# Tuning an antibody Fv against a Streptomyces DUF7848 protein

The target is a DUF7848 domain-containing protein from Streptomyces.

Target sequence: MPARSVWRFVNYTISHVSEAGVTWEIFCATFGCADSHIADRDKKCSEWAMRHTAKTDHELFRRACTDHARVTVSSLPTESPSAMPLDRA

Starting Fv, with heavy (HC) and light (LC) chains each numbered sequentially: VH: EVQLQQSGAELVKAGASVKLSCPASGLTFTSAHMHWVKQRPEQGLEWIGRINLRNGNTKFDPKFQGKATITADTSSNTAYLQLSSLTSEDTAVYYCAREKDAGFLYWGQGTTLTVSS VL: DIQMTQSSSSFSVSLGDRVTITCKATEDIYDSLAWYQQKPGSAPRLLISGASTLQTGVPSRFSGSGSGKDYTLSITSLQTEDVATYYCQQTEESPFTFGGGTKLEIK

Predicted complex (target, then binder):
């Protein structure tokens, strides 16, 4: 790297963790019922809930959709005319 | 990186009780449920039950009601399986497992329980 | 409760074979089915969830299919490392029951 002045900057990137995917869950909210369902698609959980209602007459459900993010930290030069990342090792 | 590090093998007398542990460590992309599975020697897998680690709610196979109790310690991220009134039918390997997208993706190494007369 | 039946407890197979393992539920399970591989001394390994979704790191020679009550696991071009016991599991409703298992043995 050119050696006049090197500025150190920390860049943060946030991205979806694709290998974890999106998890869909649905929980029966009827008091005393602990039944729930997990699937890789919202439609599967919704269909399960309708089947649960047909069997139990329970009508209220809590839905959850979960994904994950990764923050990547790096020290990179900036493209400022007067500033290069300064790293004084 | 996800590890379900189960407690070590147990040798216990018939009629006694035992408590098996499953502390979870590492980053996980799983639901809050911890499942327990039994496997007797040279036999198949049996689902025992599960606990929601966030709220403590449990579900059991009716075959294990009165035999099995599942608890959790949220401060240590650990689930427990207690088996009571042990008989030779309880001699088995017991697995804990974490669910991901309607499948048990992460399994403990299993705890061997031997019930002696 | 939903019961799961694997009609064959064992198959004698040859390397390179196409192997099909079947699993039948007593009720519709709406593709809520998982397949596991287990080798002696090890915990089961998840191969397939949702009847047909192949898990990361599982070889593409494995596939799942079926609907309603009837499901299959297929292995094309059987390899030595595929010799194991295979279990299905329904994930539609508790108790989340397993099939009895199907053991593959080399002829």
């Amino acid at each position: 790297m050119p050696a006049r002045s090197v500025w150190r900057f920390v860049n943060y990137t946030i991205s979806h963790v694709s290998e974890a995917g999106v998890t869909w869950e649905i929980f029966c909210a009827t008091f005393g019922c602990a039944d729930s369902h997990i699937a890789d698609r919202d439609k599967k959980c919704s269909e399960w809930a309708m089947r649960h209602t047909a069997k139990t007459d329970h009508e209220l459900f809590r839905r959850a959709c979960t994904d994950h993010a990764r923050v990547t930290v790096s020290s990179l030069p900036t493209e400022s005319p007067s500033a290069m990342p300064l790293d004084r090792a | 990186e996800v590890q379900l590090q189960q407690s070590g093998a147990e040798l216990v007398k018939a009629g006694a009780s035992v408590k098996l542990s499953c502390p979870a460590s590492g980053l996980t992309f799983t639901s809050a449920h911890m499942h327990w599975v039994k496997q007797r020697p040279e036999q198949g897998l049996e689902w025992i039950g599960r606990i929601n680690l966030r709220n403590g709610n449990t579900k059991f196979d009716p075959k294990f009601q009165g035999k099995a109790t599942i608890t959790a310690d949220t401060s240590s991220n650990t689930a427990y399986l207690q088996l009571s009134s042990l008989t030779s039918e309880d001699t088995a390997v017991y697995y804990c497992a974490r669910e991901k997208d309607a499948g048990f993706l992460y399994w403990g190494q299993g705890t061997t329980l031997t019930v002696s007369s | 409760d939903i019961q799961m039946t694997q009609s064959s407890s064992s198959f004698s197979v040859s390397l390179g074979d196409r192997v099909t393992i079947t699993c039948k539920a007593t009720e519709d399970i709406y593709d809520s089915l998982a397949w596991y591989q287990q080798k002696p001394g090890s915990a089961p390994r998840l191969l397939i969830s949702g009847a047909s979704t192949l898990q990361t790191g599982v070889p593409s020679r494995f596939s799942g299919s079926g609907s309603g009550k009837d499901y299959t696991l297929s292995i094309t071009s059987l390899q030595t490392e595929d010799v194991a016991t295979y279990y299905c599991q329904q994930t539609e409703e508790s108790p989340f029951t397993f099939g009895g298992g199907t053991k593959l043995e080399i002829k």

All structures and outcomes here are computed predictions, with nothing measured in a lab.

## The HC loops and the LC contacts with target R51

The first candidate pairs HC S31G with HC L53P, and the predicted outcome is a loss of target engagement. In the parent, the best design so far, HC S31 in CDR-H1 grazes target E25 and I38, while HC L53 in CDR-H2 has no stable contact. The candidate cannot be placed reliably, perhaps because glycine loosens one loop and proline constrains the other.

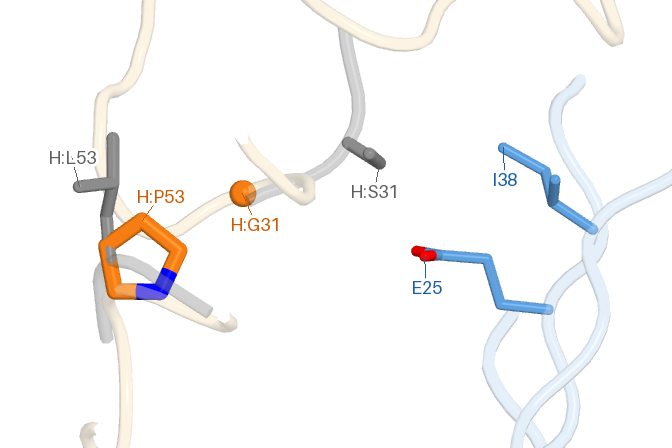
HC S31G and L53P overlaid on the parent's pose near target E25 and I38, with old side chains gray, new ones orange and target residues blue. These views use one predicted model apiece and draw its polar contacts as dashes; only those that persist from model to model count as bonds in the text.

The likely effect of HC D101E with HC A102F, both in CDR-H3, is that predicted binding gets weaker. HC D101 hydrogen-bonds to target T23 and rests against D40, but the longer glutamate holds neither contact. The phenylalanine extends alanine's contact with target I38 to A39 and D40, while HC E99 loses I38. The added surface apparently does not repay those losses.

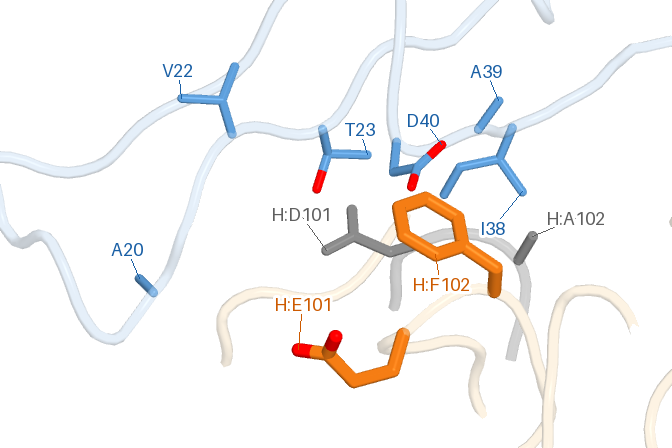
HC D101E and A102F with target T23, I38, A39 and D40.

For HC L105A with LC Y30F, the computed change in binding is about nil, so the parent stays. Neither side chain at HC 105 engages the target. In CDR-L1, either ring lies against target R51, suggesting that the tyrosine hydroxyl is dispensable.

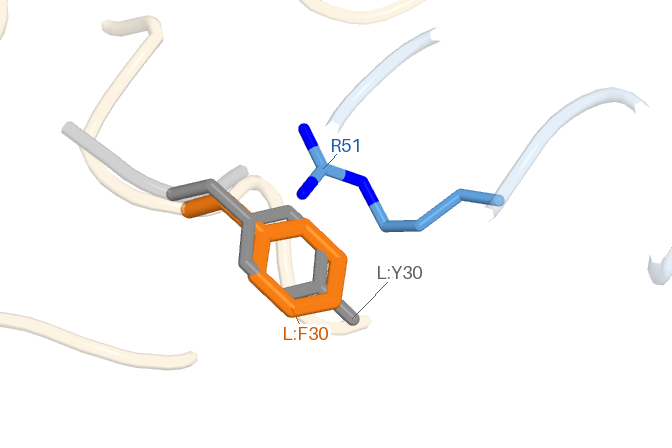
LC Y30F beside target R51.

HC K100Y, HC A102L and LC E92W together seem to diminish predicted affinity sharply. In the parent, HC K100 hydrogen-bonds to target T23 and the A20 backbone, HC A102 touches target I38, and LC E92 in CDR-L3 forms a salt bridge with target R51. No dependable pose emerges, so added bulk and lost charges are both plausible causes.

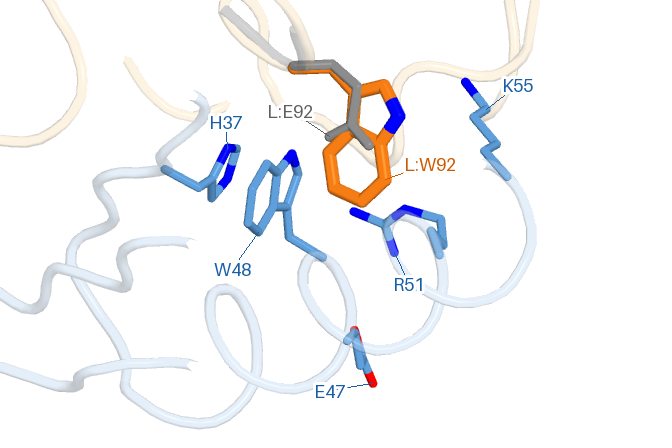
LC E92W overlaid on the parent's pose near target H37, W48 and R51.

## CDR-H3 around target G21, V22 and I38

With HC L27Q and HC D101F, modelled association is favored over the parent, and both mutations carry forward. HC 27 has no lasting contact before or after. HC 101 trades target T23 and D40 for G21 and V22, where a ring can lie against exposed backbone and a nonpolar side chain. Removing a carboxylate from beside target D40 may also help, though neither mutation is tested alone.

Elsewhere, HC S31 gains a hydrogen bond to target E25, and LC D31 a salt bridge to target K44. HC F29 leaves target A20, and LC E27 loses its bridge to target K55.

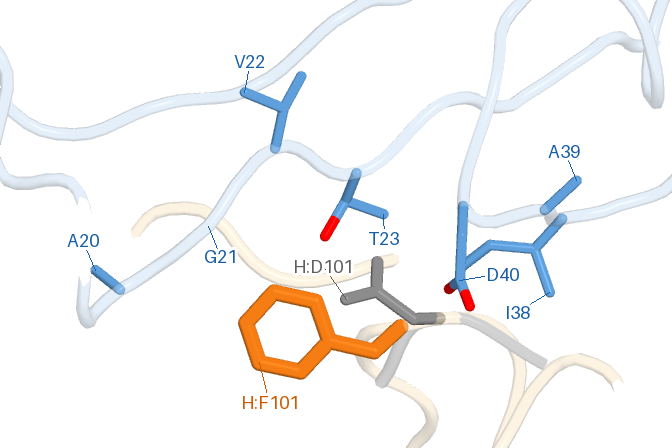
HC D101F with target G21, V22, T23 and D40.

Combining HC N57D, HC E99R and LC Y30F gives a predicted loss of engagement. HC 57 loosens its contact with target A34, the arginine keeps target I38 and adds a bond to its backbone, and LC F30 stays on target R51. However, HC S31, R50 and F101 lose their respective contacts with target E25, S36 and G21, which may outweigh the new bond.

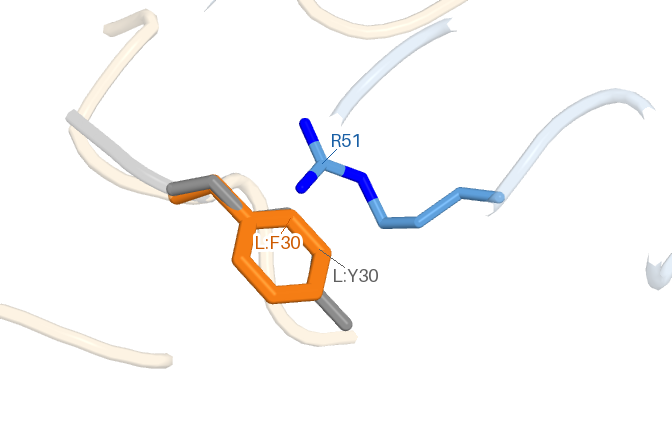
LC Y30F next to target R51.

HC F101S, LC Y30I and LC G50R are expected to make binding much weaker. They remove the rings that meet target G21, V22 and R51, and put a long side chain where glycine skims target D40. Lost packing or crowding could be responsible, but there is no trustworthy pose to check.

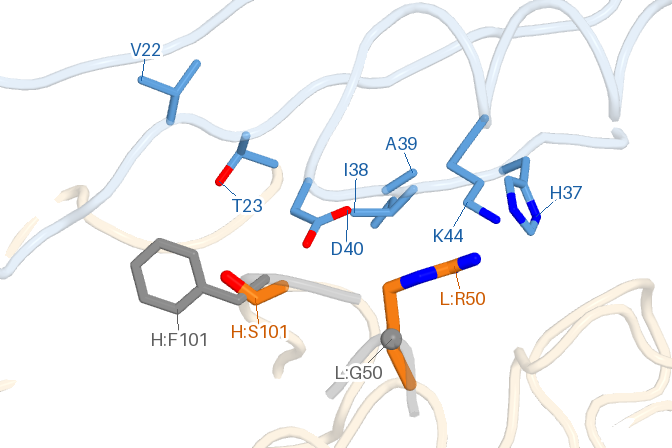
HC F101S and LC G50R with target V22, D40 and K44.

For HC E99W with LC T56Y, computed binding shows a large decrease. Tryptophan meets target I38 as glutamate does, and LC 56 gives up only a faint contact with target E19. These contacts do not explain so large a drop.

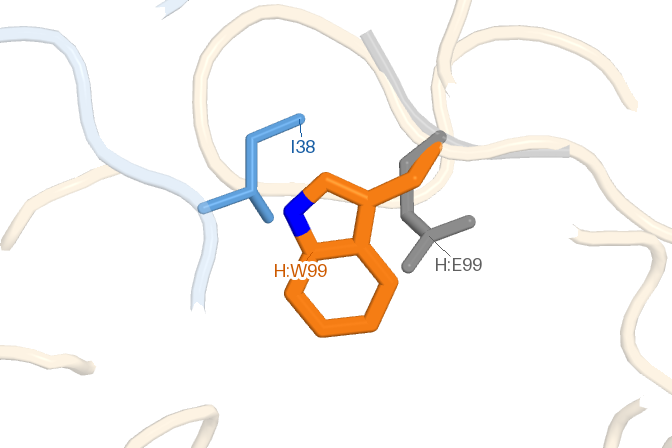
HC E99W beside target I38.

## The charged contacts and neighboring loops

HC K59R with LC E93I seems to reduce predicted affinity. Arginine preserves the CDR-H2 contact with target A34 and the salt bridge to D35. Isoleucine cannot keep the CDR-L3 salt bridge to target K55, making it the likelier cause.

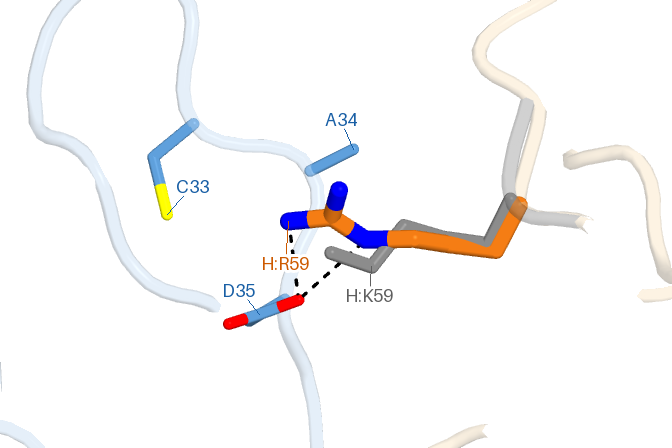
HC K59R with target C33, A34 and D35.

With HC E99K, HC F101H and LC Y30F, modelled association is strongly disfavored relative to the parent. The original residues cover target I38, G21, V22 and R51, whereas the candidate finds no convincing placement. Since LC Y30F is tolerated alongside HC L105A, suspicion falls on the charge reversal and the more polar ring in CDR-H3.

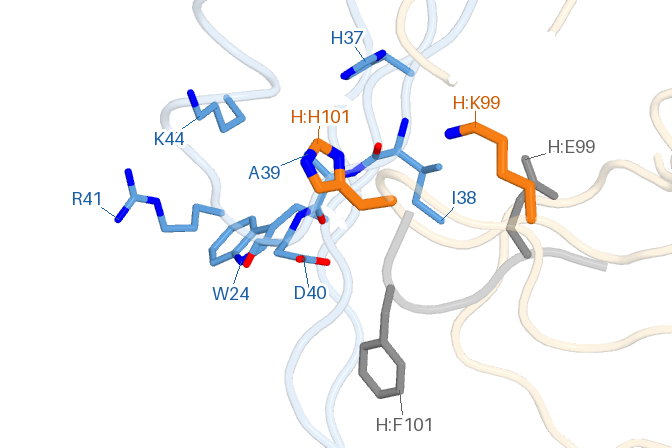
HC E99K and F101H overlaid on the parent's pose near target I38, D40 and K44.

For HC F29L, LC T53I and LC T56N, predicted affinity stays about level, and the parent is kept. Leucine takes over the ring's contact with target H68. In CDR-L2, isoleucine replaces a hydrogen bond to target D40 with packing, while asparagine turns a glancing contact with target E19 into a bond to its backbone. These changes may cancel, or each may matter little.

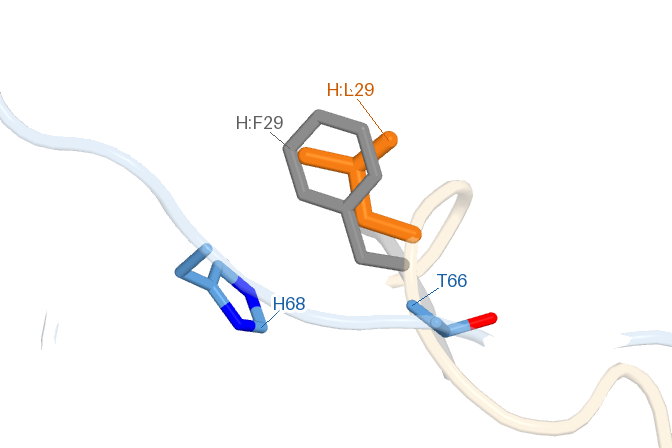
HC F29L with target T66 and H68.

The predicted outcome of HC F101Y, LC Y30F and LC E92M is a large loss of engagement. Methionine cannot replace the salt bridge to target R51, and tyrosine adds a hydroxyl to the ring that sits on target G21 and V22. Either could matter, as the pose is too uncertain to interpret.

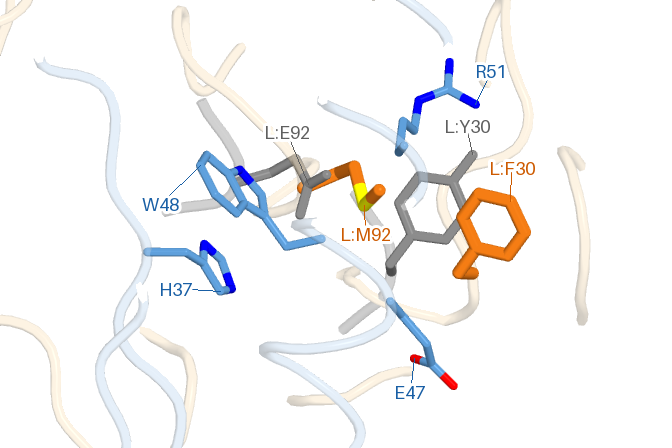
LC E92M and Y30F with target H37, W48 and R51.

## The target strand from S36 to A39 and its surroundings

The likely effect of HC F29S, HC E99P and LC F96Y is that predicted binding gets stronger, and this candidate becomes the parent. Serine gives up target H68, proline keeps target I38, and LC 96, previously out of contact, now brushes target S36. The HC A102 backbone gains a hydrogen bond to target D40 and HC K59 settles against target D35, while HC R50 loses its bond to target S36.

Proline suits a nonpolar partner like isoleucine and may hold CDR-H3 in a useful shape, which arginine, tryptophan and lysine would not enforce. Still, the gain belongs to all three mutations together.

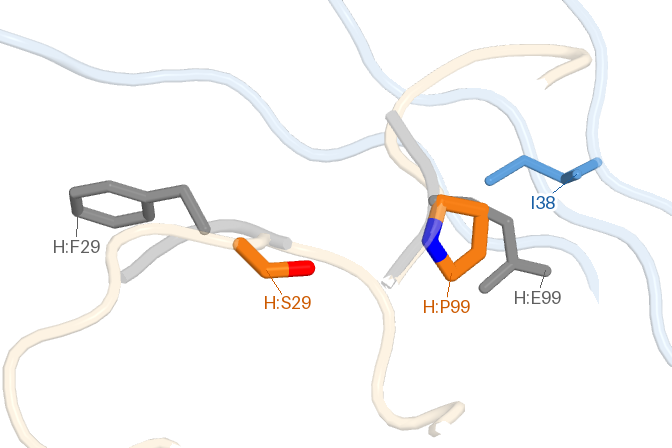
HC F29S and E99P with target I38, the previous parent overlaid on the new pose.

For HC H33R with LC E92Y, the computed change in binding is a steep decrease. HC 33 goes from light contact to a salt bridge with target E25 and a hydrogen bond to S36. The tyrosine lies against target H37 and W48 and hydrogen-bonds to R51. The interface looks richer, but the LC 92 salt bridge to target R51 is gone, as is the HC K100 backbone bond to target T23. Those losses may count for more than the additions.

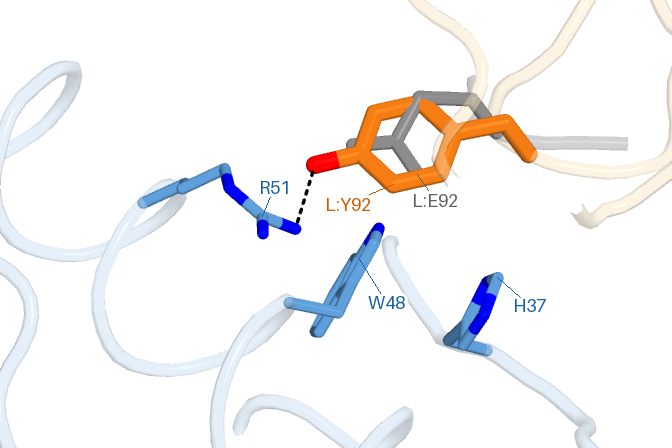
LC E92Y with target H37, W48 and R51.

HC T58S, HC K100S and LC G50D appear to lower predicted affinity. HC 58 still only grazes target A34, and HC 100 keeps its bond to target A20 but loses T23. The aspartate bridges to target K44 and bonds to the D40 backbone, yet sits near that residue's negative charge. Meanwhile, LC D31 loses target K44 and HC A102 loses its bond to target D40. Repulsion and displaced partners plausibly outweigh the gains, including new CDR-H1 contacts with target D67 and H68.

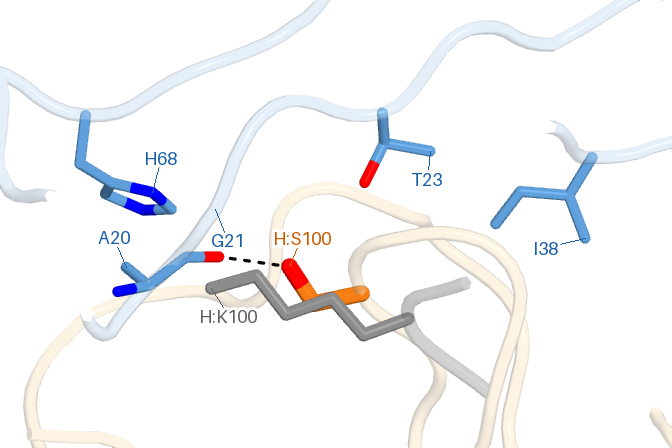
HC K100S with target A20, G21 and T23.

## The patch around target F27

With HC N52I, HC F101K and LC E93N, modelled association is heavily disfavored against the parent. Isoleucine firms up a marginal contact with target F27, but lysine only skims the area where the ring rests on target G21. LC 93 exchanges its salt bridge to target K55 for a hydrogen bond to W48, and LC T53 loses its bond to target D40. The missing ring and charge pair are the probable costs.

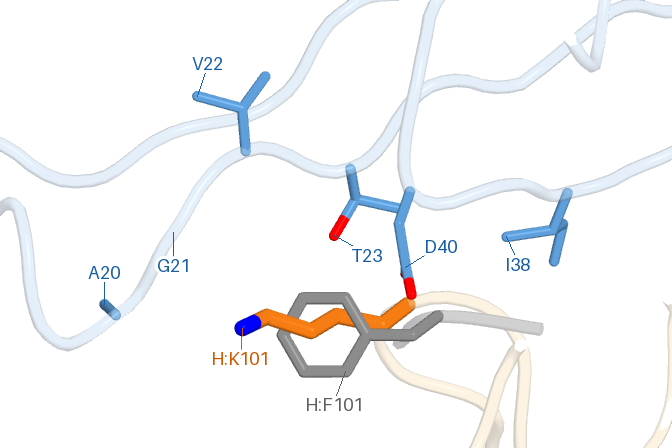
HC F101K with target A20, G21, T23, I38 and D40.

For HC H33I with LC T53I, predicted affinity holds roughly level, so neither is kept. Like histidine, HC I33 lightly touches target E25, F27 and S36. LC I53 again swaps a hydrogen bond to target D40 for packing, while HC R50 regains its bond to target S36, possibly compensating.

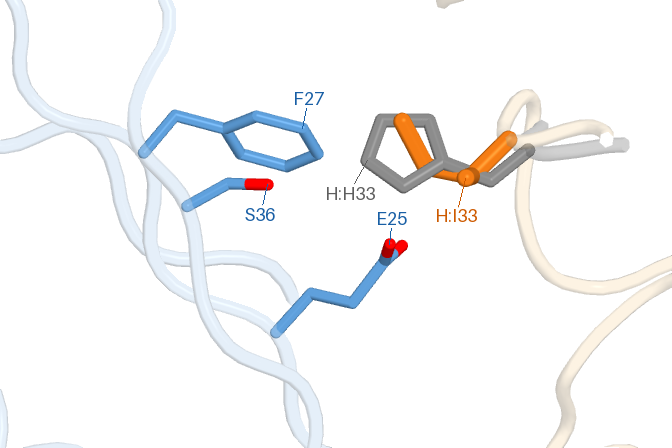
HC H33I with target E25, F27 and S36.

## The whole interface

The best design carries HC L27Q, F29S, E99P and D101F, plus LC F96Y. Its predicted binding is far better than the start's, with moderate confidence in the modelled interface.

Final sequence: VH: EVQLQQSGAELVKAGASVKLSCPASGQTSTSAHMHWVKQRPEQGLEWIGRINLRNGNTKFDPKFQGKATITADTSSNTAYLQLSSLTSEDTAVYYCARPKFAGFLYWGQGTTLTVSS VL: DIQMTQSSSSFSVSLGDRVTITCKATEDIYDSLAWYQQKPGSAPRLLISGASTLQTGVPSRFSGSGSGKDYTLSITSLQTEDVATYYCQQTEESPYTFGGGTKLEIK

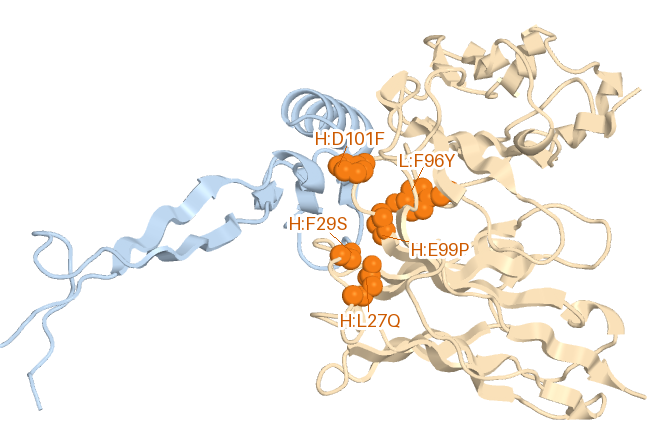
The final complex, with the target pale blue, the binder pale orange and side chains that differ from the start as orange spheres.

In CDR-H3, the predictions favor proline at HC 99 against target I38, lysine at HC 100 bonding to target A20 and T23, phenylalanine at HC 101 over target G21, and a small alanine at HC 102 whose backbone reaches target D40. Because mutations always come in groups, these preferences are inferences.

They also favor matched charges: acidic LC D31, E92 and E93 facing target K44, R51 and K55, and basic HC K59 facing target D35. Support comes from an aromatic at LC 30 on target R51, HC R50 and N57 at target A34, and small hydroxyl side chains, with HC S31 bonding to target E25 and LC S49 and T53 to target D40. HC 29 and LC 53 appear to tolerate change.

The predictions argue against removing the acids at LC 92 and 93, placing basic or very bulky residues at HC 99, making HC 101 more polar, and enlarging HC 102 or LC 50. Extra contacts elsewhere do not appear to compensate for disturbing the CDR-H3 fit or the CDR-L3 salt bridges.